The target was a CBS domain-containing protein from Oxalobacteraceae.

Target sequence: MNLATDACLAPIASLMQPLASSVTLDQTIQEVEALLAQRHVSAAPVRSTGGSLLGIITSGDLLRFHASGKDAAQVKVWEICHYRPLEVAPDVSIKEVAALMADRGIHHAVVAQDGKVEGIVSSLDFVRLVAKA

Starting antibody Fv, with heavy (HC) and light (LC) chains each numbered sequentially: VH: EVQLQESGPSLVKPSQTLSLTCSVTGDSSRDPDWSWIRKFPGNKLEYMGYIFYDGTTYYHPSLKSRISITRDTSKNQYYLQLNSVTTEDTATYYCASGAEMVWGAGTTVTVSS VL: DIVLTQSPATLSVTPGDSVSLSCRASQSVENLLHWYQQKSHESPRLLIKYASTLESGIPSRFSGSGSGTDFTLSINSVETEDFGMYFCQQNFDAPSTFGGGTKLEIK

Backbone model:
Amino acid sequence: MNLATDACLAPIASLMQPLASSVTLDQTIQEVEALLAQRHVSAAPVRSTGGSLLGIITSGDLLRFHASGKDAAQVKVWEICHYRPLEVAPDVSIKEVAALMADRGIHHAVVAQDGKVEGIVSSLDFVRLVAKA
Amino acid sequence: EVQLQESGPSLVKPSQTLSLTCSVTGDSSRDPDWSWIRKFPGNKLEYMGYIFYDGTTYYHPSLKSRISITRDTSKNQYYLQLNSVTTEDTATYYCASGAEMVWGAGTTVTVSS
Amino acid sequence: DIVLTQSPATLSVTPGDSVSLSCRASQSVENLLHWYQQKSHESPRLLIKYASTLESGIPSRFSGSGSGTDFTLSINSVETEDFGMYFCQQNFDAPSTFGGGTKLEIK
Repeated sequence: MNLATDACLAPIASLMQPLASSVTLDQTIQEVEALLAQRHVSAAPVRSTGGSLLGIITSGDLLRFHASGKDAAQVKVWEICHYRPLEVAPDVSIKEVAALMADRGIHHAVVAQDGKVEGIVSSLDFVRLVAKA
Repeated sequence: EVQLQESGPSLVKPSQTLSLTCSVTGDSSRDPDWSWIRKFPGNKLEYMGYIFYDGTTYYHPSLKSRISITRDTSKNQYYLQLNSVTTEDTATYYCASGAEMVWGAGTTVTVSS
Repeated sequence: DIVLTQSPATLSVTPGDSVSLSCRASQSVENLLHWYQQKSHESPRLLIKYASTLESGIPSRFSGSGSGTDFTLSINSVETEDFGMYFCQQNFDAPSTFGGGTKLEIK
């Protein structure tokens, strides 16, 4: 009954997907779709030329993009991604991160330490945590 | 499709401030970030920092105490200011578009007494 | 910082030779590794982005391969216009870093 309390005190780093799939500003939407599908992920962090985290691009962004009718081969990540994603430190509790994501109505957060991205957490990761109980 | 050109002094004395301008022409209205990079004698490249479309900046940690990157969007110009230079700041300085991954021609700055 | 180590430092070749240039990262950069050419008195020119994507306008004799930590730039049948410096860059993590370069020179 108290699974959410006990398990949710662990650091978010124990729940996150390790950084595996990043994109940059000048990649096309077509390339991003292929990457997300191939890696079975719903989001990727977006990096500047300088390597810093600028944004996040998600399956929801791609859905809205296709509703526009524009050509995925001609549109670049920087044109549609969400800038300034929620960033959390790896030692922040799962409970705290869940509360932040719920309060903001978002489905992804970037886990980062000292300016370096370590991973990404999705709403599904929390669902998987609950399912293990 | 964008053209970038650096300008500024070719000689700066130690302890002074180095100020450079990046002038951008062509279709640049949609590019979200603009960077400064330098190449030292001996071909070592260093990414110095960028300015983002909303005015936020990133600076290399080793430069953070003395670097400033600013812009004037009405002139389509981006500026580098590097305070308290030493001879170790002698380099060729480039500006670059992050979204197009295109570099300017570069301007060589010598820091010498 | 992620260190990029390029080898060899210098390659001396005859036009028509095929060559491979190495770039090794101190940790995984996935495919966020880009290759530039810089000829004397010119600005750097992007050749390959995301490890293997040929930039528009770059001759097909250039190709890139690798992921993670080990990357290769290949030039099939070097032409006289290919001599110059070659750099790799990662933007997987801040600060972005560059390799020390490989000089491709005529034998």

All structures and binding effects described here came from computation rather than measurement.

The first mutant combined HC R30L with LC A94L and scored far below the starting design, which remained the template. HC Arg30, in CDR-H1, had packed against target Trp78 and Glu79 and formed a salt bridge with the latter. LC Ala94, in CDR-L3, had rested on target Gly51 and Ser52, sharing a backbone hydrogen bond with Gly51. The mutant could not be placed reliably on the target. Lost charge pairing or crowding at the target loop could have been responsible, but the two were not separable.

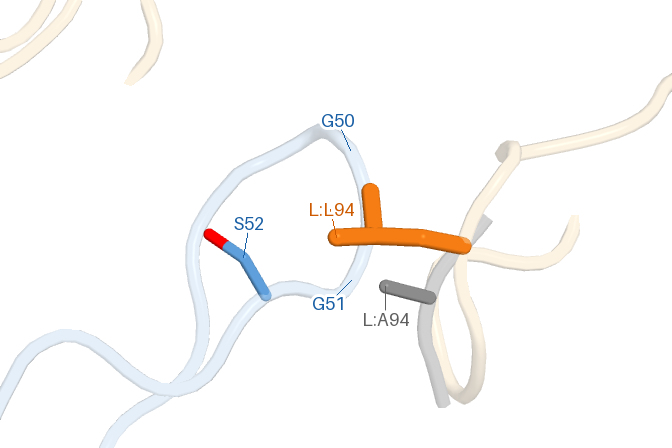
LC A94L beside target Gly50, Gly51 and Ser52, with the old side chain in gray, the new one in orange and target residues in blue. These views use one predicted model apiece and draw its polar contacts as dashes; the discussion ignores those that don't recur across predictions.

LC F92W was predicted to improve binding and became the template. In CDR-L3, Phe92 had packed against target Leu19 and hydrogen-bonded through its backbone to target Arg47. Tryptophan kept both interactions and also reached target Ser21 and Ser22, while LC Glu30 gained a salt bridge with target Arg39. The broader indole ring and the new charge pair may each have contributed.

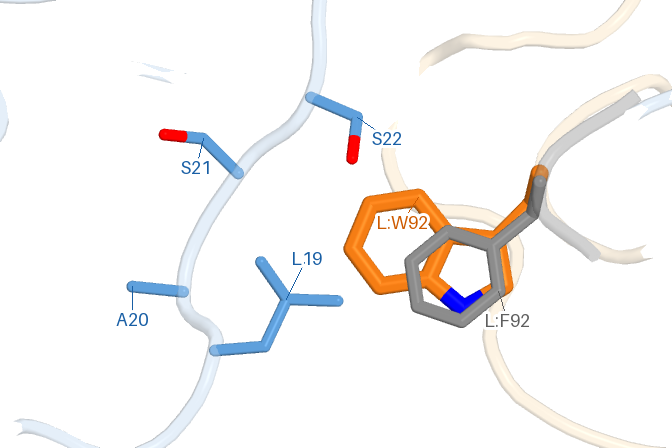
LC F92W with target Leu19, Ala20, Ser21 and Ser22.

HC G98S left predicted affinity essentially unchanged and was not retained. In the template, this CDR-H3 glycine only grazed target Thr49, whereas serine formed a hydrogen bond with it. A small polar side chain was thus accommodated, although its bond may have done little more than replace one to water.

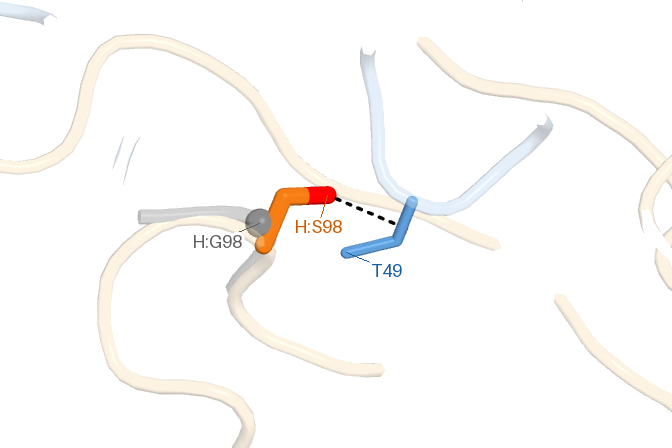
HC G98S with target Thr49.

The predicted effect of LC S96N was strongly negative, and the template stood. Ser96 of CDR-L3 lay against target Gly50 and hydrogen-bonded to the backbones of target Thr49 and Gly50. Asparagine preserved these contacts, but the heavy chain's shifted. HC Tyr47 lost its packing on target Thr49, and HC Tyr50 lost both its packing on target Ser48 and its hydrogen bond to target Ser52. New packing elsewhere, including HC Pro32 on target Tyr83, did not compensate. The larger amide probably disturbed the fit of the target loop between the two chains.

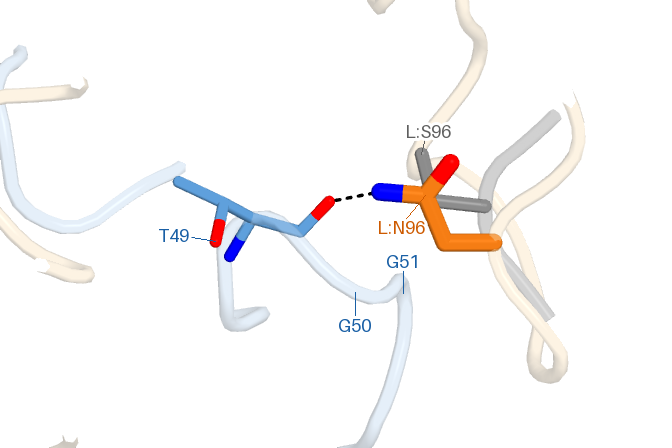
LC S96N with target Thr49, Gly50 and Gly51.

LC A94V gave a poorer predicted binder and was set aside. Valine still packed against target Gly51 and Ser52, and it added packing and a backbone hydrogen bond to target Lys116. However, the backbone hydrogen bond that alanine had made with target Gly51 disappeared, as did the salt bridge between LC Asp93 and target Arg47. A branched side chain seemed too bulky to let CDR-L3 lie close to the glycine-rich loop.

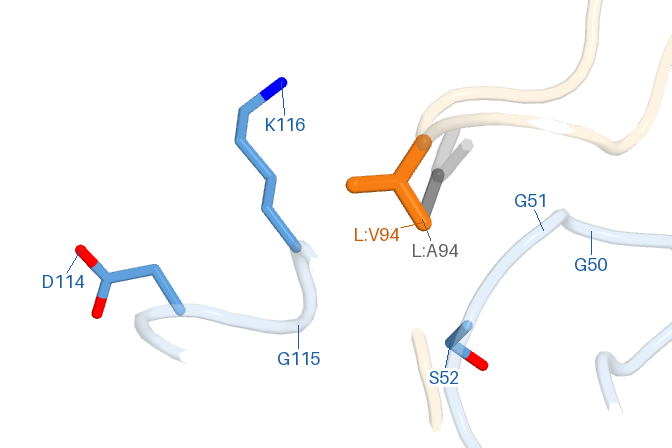
LC A94V with target Gly50, Gly51, Ser52 and Lys116.

With LC D93E, predicted affinity was higher, and this mutant became the template. The contacts did not readily explain the gain. Asp93 had formed a salt bridge with target Arg47, whereas glutamate only brushed target Arg47, Gly50, Gly51 and Lys116. Elsewhere, the backbone of HC Gly98 gained a hydrogen bond to target Thr49. The longer side chain may have let the loops settle while keeping a negative charge near the basic target residues.

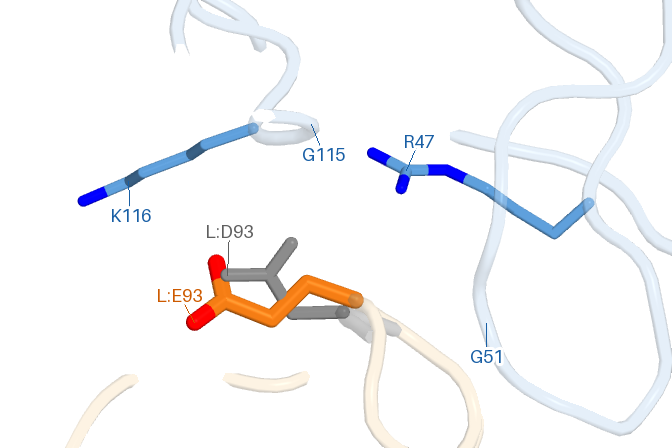
LC D93E with target Arg47, Gly51 and Lys116.

LC S96A scored level with the template and was not adopted. Alanine gave up serine's hydrogen bond to the backbone of target Thr49 but kept the packing and backbone hydrogen bond with target Gly50. HC Ala99 also lost contact with target Trp78. The hydroxyl therefore appeared dispensable, and comparison with asparagine suggested that small size mattered more than polarity.

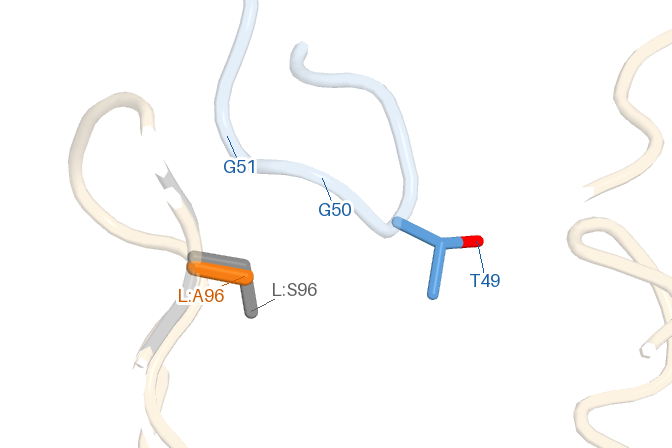
LC S96A with target Thr49, Gly50 and Gly51.

LC S96I was predicted to impair binding severely and was discarded. Where serine had fitted against target Thr49 and Gly50, isoleucine yielded no dependable model of the complex. With alanine tolerated and both the polar asparagine and the nonpolar isoleucine strongly disfavored, lack of space was the simplest interpretation.

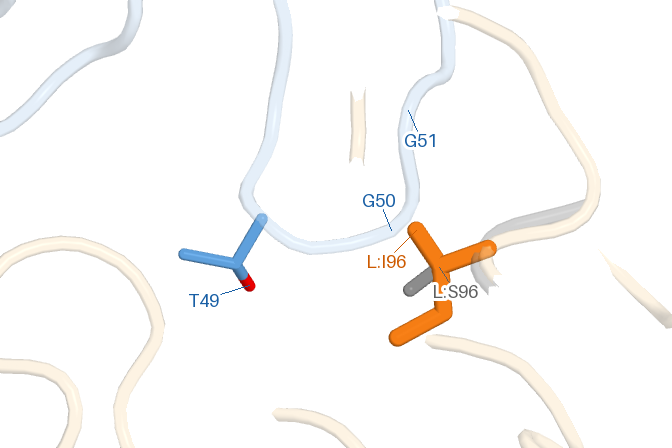
LC S96I with target Thr49, Gly50 and Gly51.

The predicted effect of HC S29L was neutral, so the template was kept. Neither serine nor leucine at this CDR-H1 position made lasting contact with the target, leaving the added hydrophobic surface without a partner. A salt bridge appeared between HC Glu100 and target Lys76 but brought no net benefit.

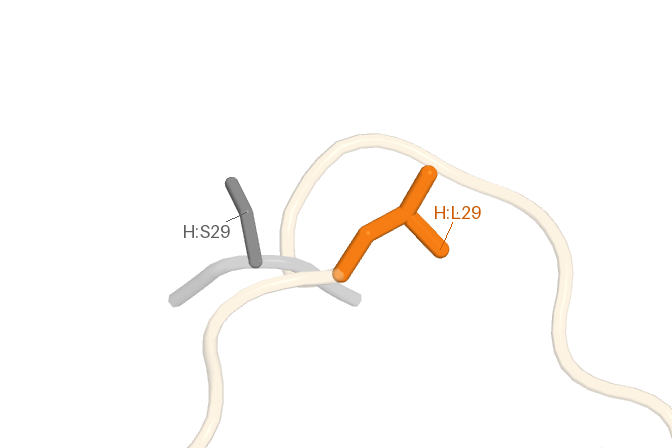
HC S29L, with no target residue near enough to be drawn.

LC W92Y produced a much poorer predicted binder and was rejected. Tyrosine kept the backbone hydrogen bond to target Arg47 but lost tryptophan's packing against target Leu19, Ser21 and Ser22. LC Glu30 came to rest on target Ser21, and HC Asp33 lost contact with target Leu25. The phenol ring may have suited this site poorly, since even phenylalanine had reached target Leu19, but the lost packing alone need not account for so large a drop.

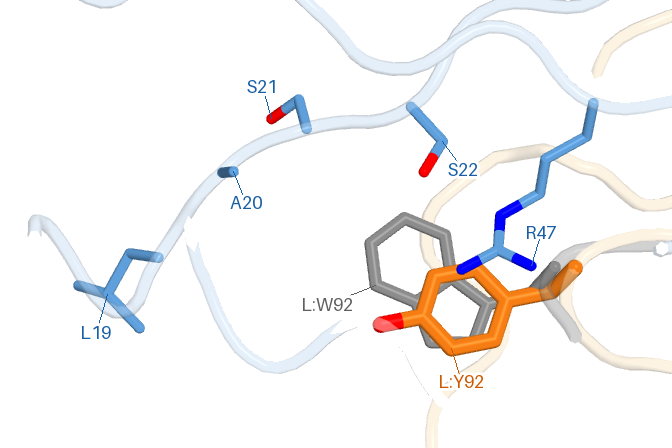
LC W92Y with target Leu19, Ser21, Ser22 and Arg47.

HC A99V together with LC L32F scored far below the template, and neither was carried forward. In CDR-H3, Ala99 had packed on target Trp78, while valine met the charged target Asp26 instead. In CDR-L1, phenylalanine kept leucine's contacts with target Ser22 and Thr24 and added target Val23. The hydrogen bond from LC Asn91 moved from the backbone of target Ser48 to that of Thr49, and HC Tyr47 and Asp33 lost packing, although HC Thr56 gained a hydrogen bond to target Arg84. The added bulk may have displaced the target, but neither mutation could be blamed individually.

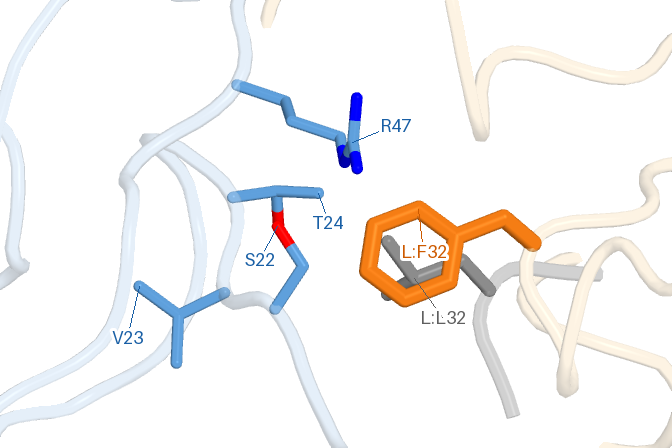
LC L32F with target Ser22, Val23, Thr24 and Arg47.

Predicted affinity was lower for HC P32T, which was dropped. Pro32 of CDR-H1 had packed against target Leu25 and Trp78, and threonine kept only the Trp78 contact. HC Asp33 also left target Leu25, and HC Gly98 lost its hydrogen bond to target Thr49, which bonded to HC Ser35 and Tyr47 instead. Proline's rigid, nonpolar ring probably suited this hydrophobic patch better than a hydroxyl-bearing side chain.

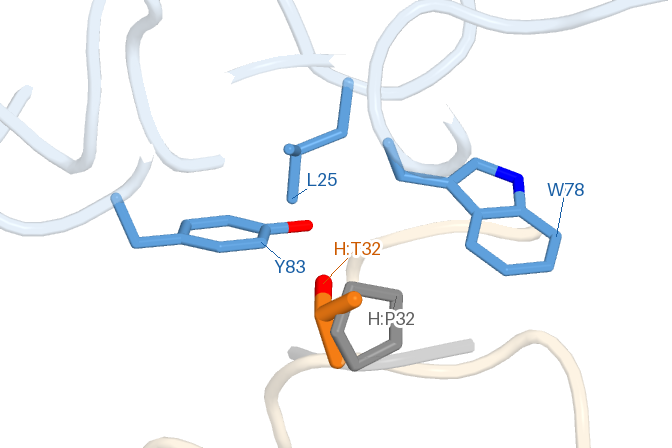
HC P32T with target Leu25, Trp78 and Tyr83.

The pair HC T56N and LC E93F had a large negative predicted effect, leaving the template in place. At HC position 56, in CDR-H2, both residues made only marginal contact with target Arg84. LC Phe93 lost glutamate's light contacts with target Arg47 and Lys116, and the neighboring LC Ala94 lost its backbone hydrogen bond to target Gly51. HC Ser35 also replaced HC Gly98 as a hydrogen-bond partner of target Thr49. Removing an acid from basic surroundings was a plausible cause, though it was not tested alone.

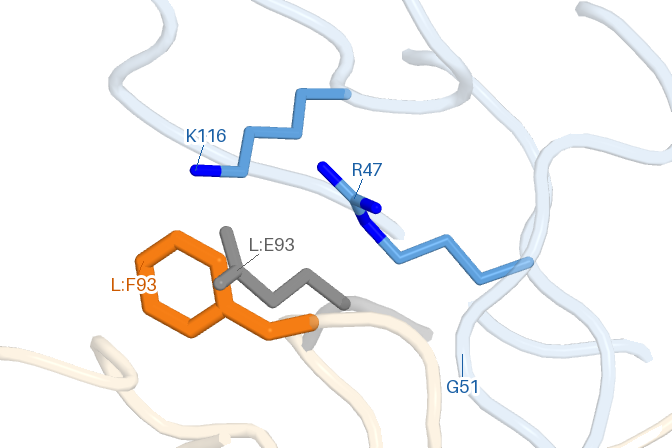
LC E93F with target Arg47, Gly51 and Lys116.

Combining LC E30D with LC Y50R gave a better predicted binder, which became the template. Asp30, in CDR-L1, kept the salt bridge to target Arg39 but lost glutamate's packing on target Ala20. In CDR-L2, arginine preserved tyrosine's hydrogen bond to target Thr24 and its packing on target Thr24 and Gln27. It gave up a hydrogen bond to the Gln27 backbone and formed salt bridges with target Asp26 and Glu31. Elsewhere, LC Leu32 reached target Arg47, HC Ala99 moved from target Trp78 to Leu25, and HC Arg30 left target Trp78. A long cationic side chain was a natural match for the acidic patch, but the gain could be assigned only to the pair.

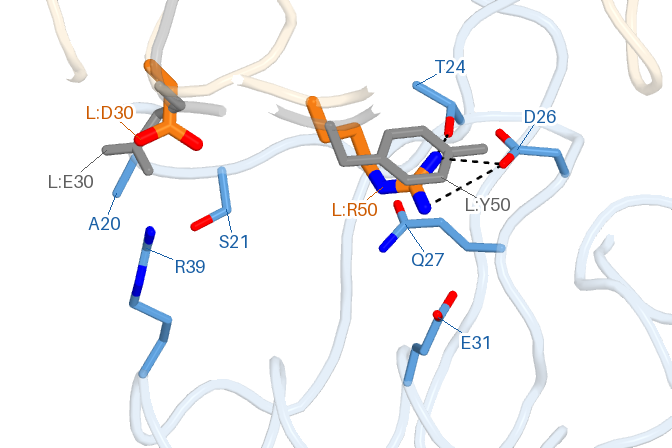
LC Y50R and LC E30D with target Thr24, Asp26, Gln27, Glu31 and Arg39.

For LC D30V with LC E93T, predicted affinity was far lower, and both mutations were discarded. Val30 could not form the salt bridge to target Arg39 and merely skimmed target Ala20. Thr93 lost the packing that glutamate made on target Lys116 in this template. LC Leu32 and Arg50 also lost packing on target Ser22 and Thr24, respectively, while heavy-chain contacts with target Trp78 returned. Both mutations removed negative charge near basic target residues, a likely cause whose shares could not be divided.

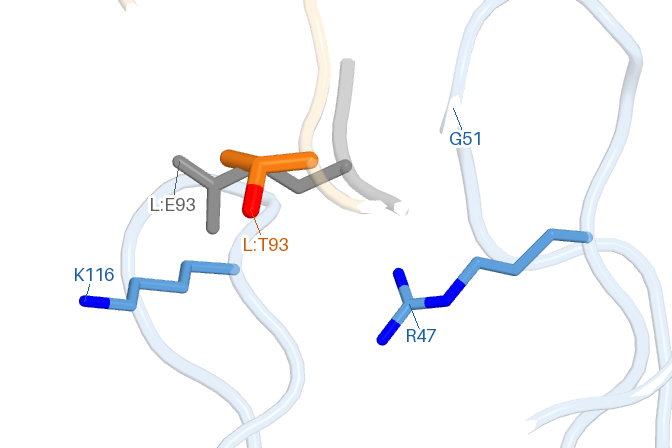
LC E93T with target Arg47, Gly51 and Lys116.

HC Y50T with LC W92Q made no appreciable difference to predicted binding, and the template was retained. HC Tyr50, in CDR-H2, had packed against target Ser48 and Leu54 and hydrogen-bonded to target Ser52, whereas threonine scarcely reached target Gly50. LC Gln92 kept only the backbone hydrogen bond to target Arg47. Other heavy-chain packing was redistributed, with HC Pro32 gaining target Leu25 and Tyr83 and HC Arg30 gaining target Trp78. The contacts did not explain why losing both aromatic side chains cost so little, and the result argued against a strict need for tryptophan at LC position 92.

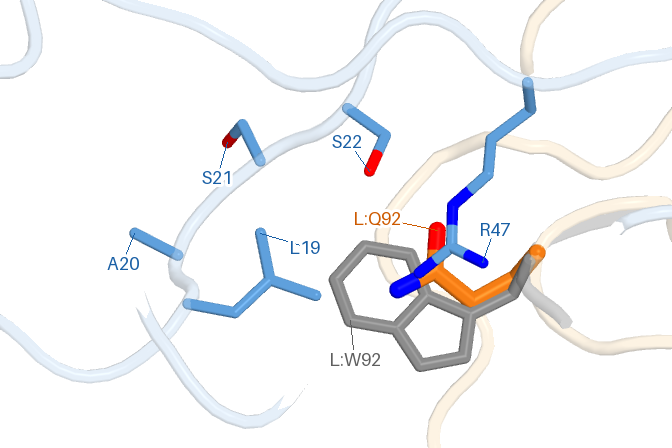
LC W92Q with target Leu19, Ser21, Ser22 and Arg47.

HC Y50H with HC D54T scored on a par with the template and was not taken forward. Histidine kept the hydrogen bond to target Ser52 but not the packing on target Ser48 and Leu54, and Thr54 lost aspartate's salt bridge to target Arg84. Nearby, HC Phe52, Tyr53 and Tyr58 gained packing on target Leu25, Trp78 and Ser52, respectively, while LC Arg50 lost packing on target Thr24. The surrounding CDR-H2 aromatics may have offset the losses.

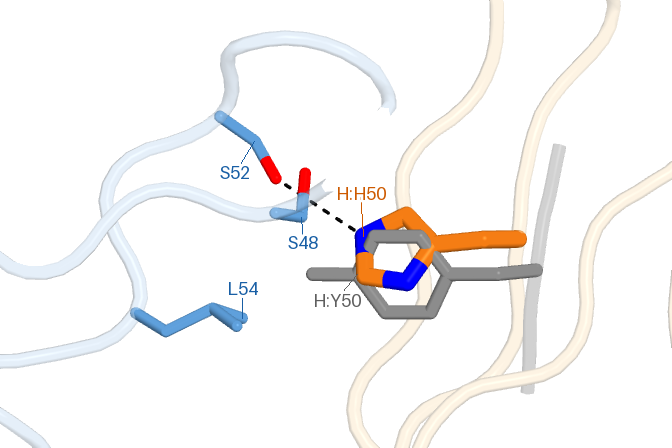
HC Y50H with target Ser48, Ser52 and Leu54.

The best design overall carried LC E30D, Y50R, F92W and D93E with an unchanged heavy chain. It scored far above the starting design, and its interface was modeled with confidence.

Final sequence: VH: EVQLQESGPSLVKPSQTLSLTCSVTGDSSRDPDWSWIRKFPGNKLEYMGYIFYDGTTYYHPSLKSRISITRDTSKNQYYLQLNSVTTEDTATYYCASGAEMVWGAGTTVTVSS VL: DIVLTQSPATLSVTPGDSVSLSCRASQSVDNLLHWYQQKSHESPRLLIKRASTLESGIPSRFSGSGSGTDFTLSINSVETEDFGMYFCQQNWEAPSTFGGGTKLEIK

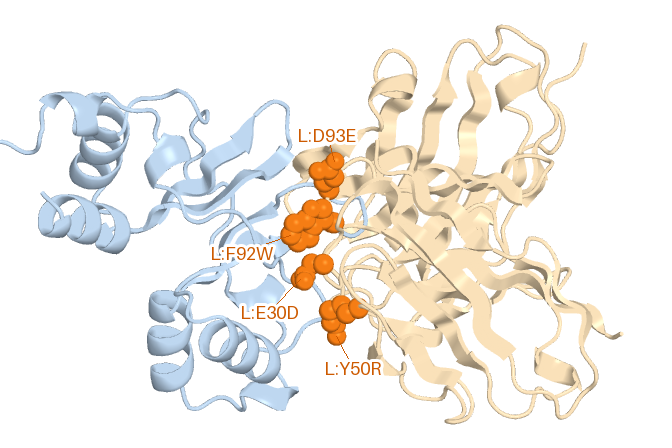
The final complex, with the target in pale blue, the binder in pale orange and side chains that differ from the start as orange spheres.

Taken together, the predictions favored a binder that closely enclosed the target loop from Ser48 to Ser52 using HC Tyr47 and Gly98 and LC Asn91, Ala94 and Ser96. This called for small side chains, namely alanine at LC 94 and serine or alanine at LC 96. Around that loop they favored complementary charge: an acid at LC 30 facing target Arg39, glutamate at LC 93 near target Arg47 and Lys116, and LC Lys49 and Arg50 at the acidic patch of target Asp26 and Glu31. Much of the evidence on charge came from paired mutations.

For packing, the predictions preferred proline at HC 32 beside target Leu25 and Trp78, and tryptophan at LC 92 over target Leu19, Ser21 and Ser22, although glutamine was tolerated there in a double mutant. HC 29, 50, 54 and 98 appeared more permissive. The changes to avoid were added bulk at LC 94 or 96, tyrosine at LC 92, threonine at HC 32 and, less certainly, loss of the light-chain acids or joint enlargement of HC 99 and LC 32.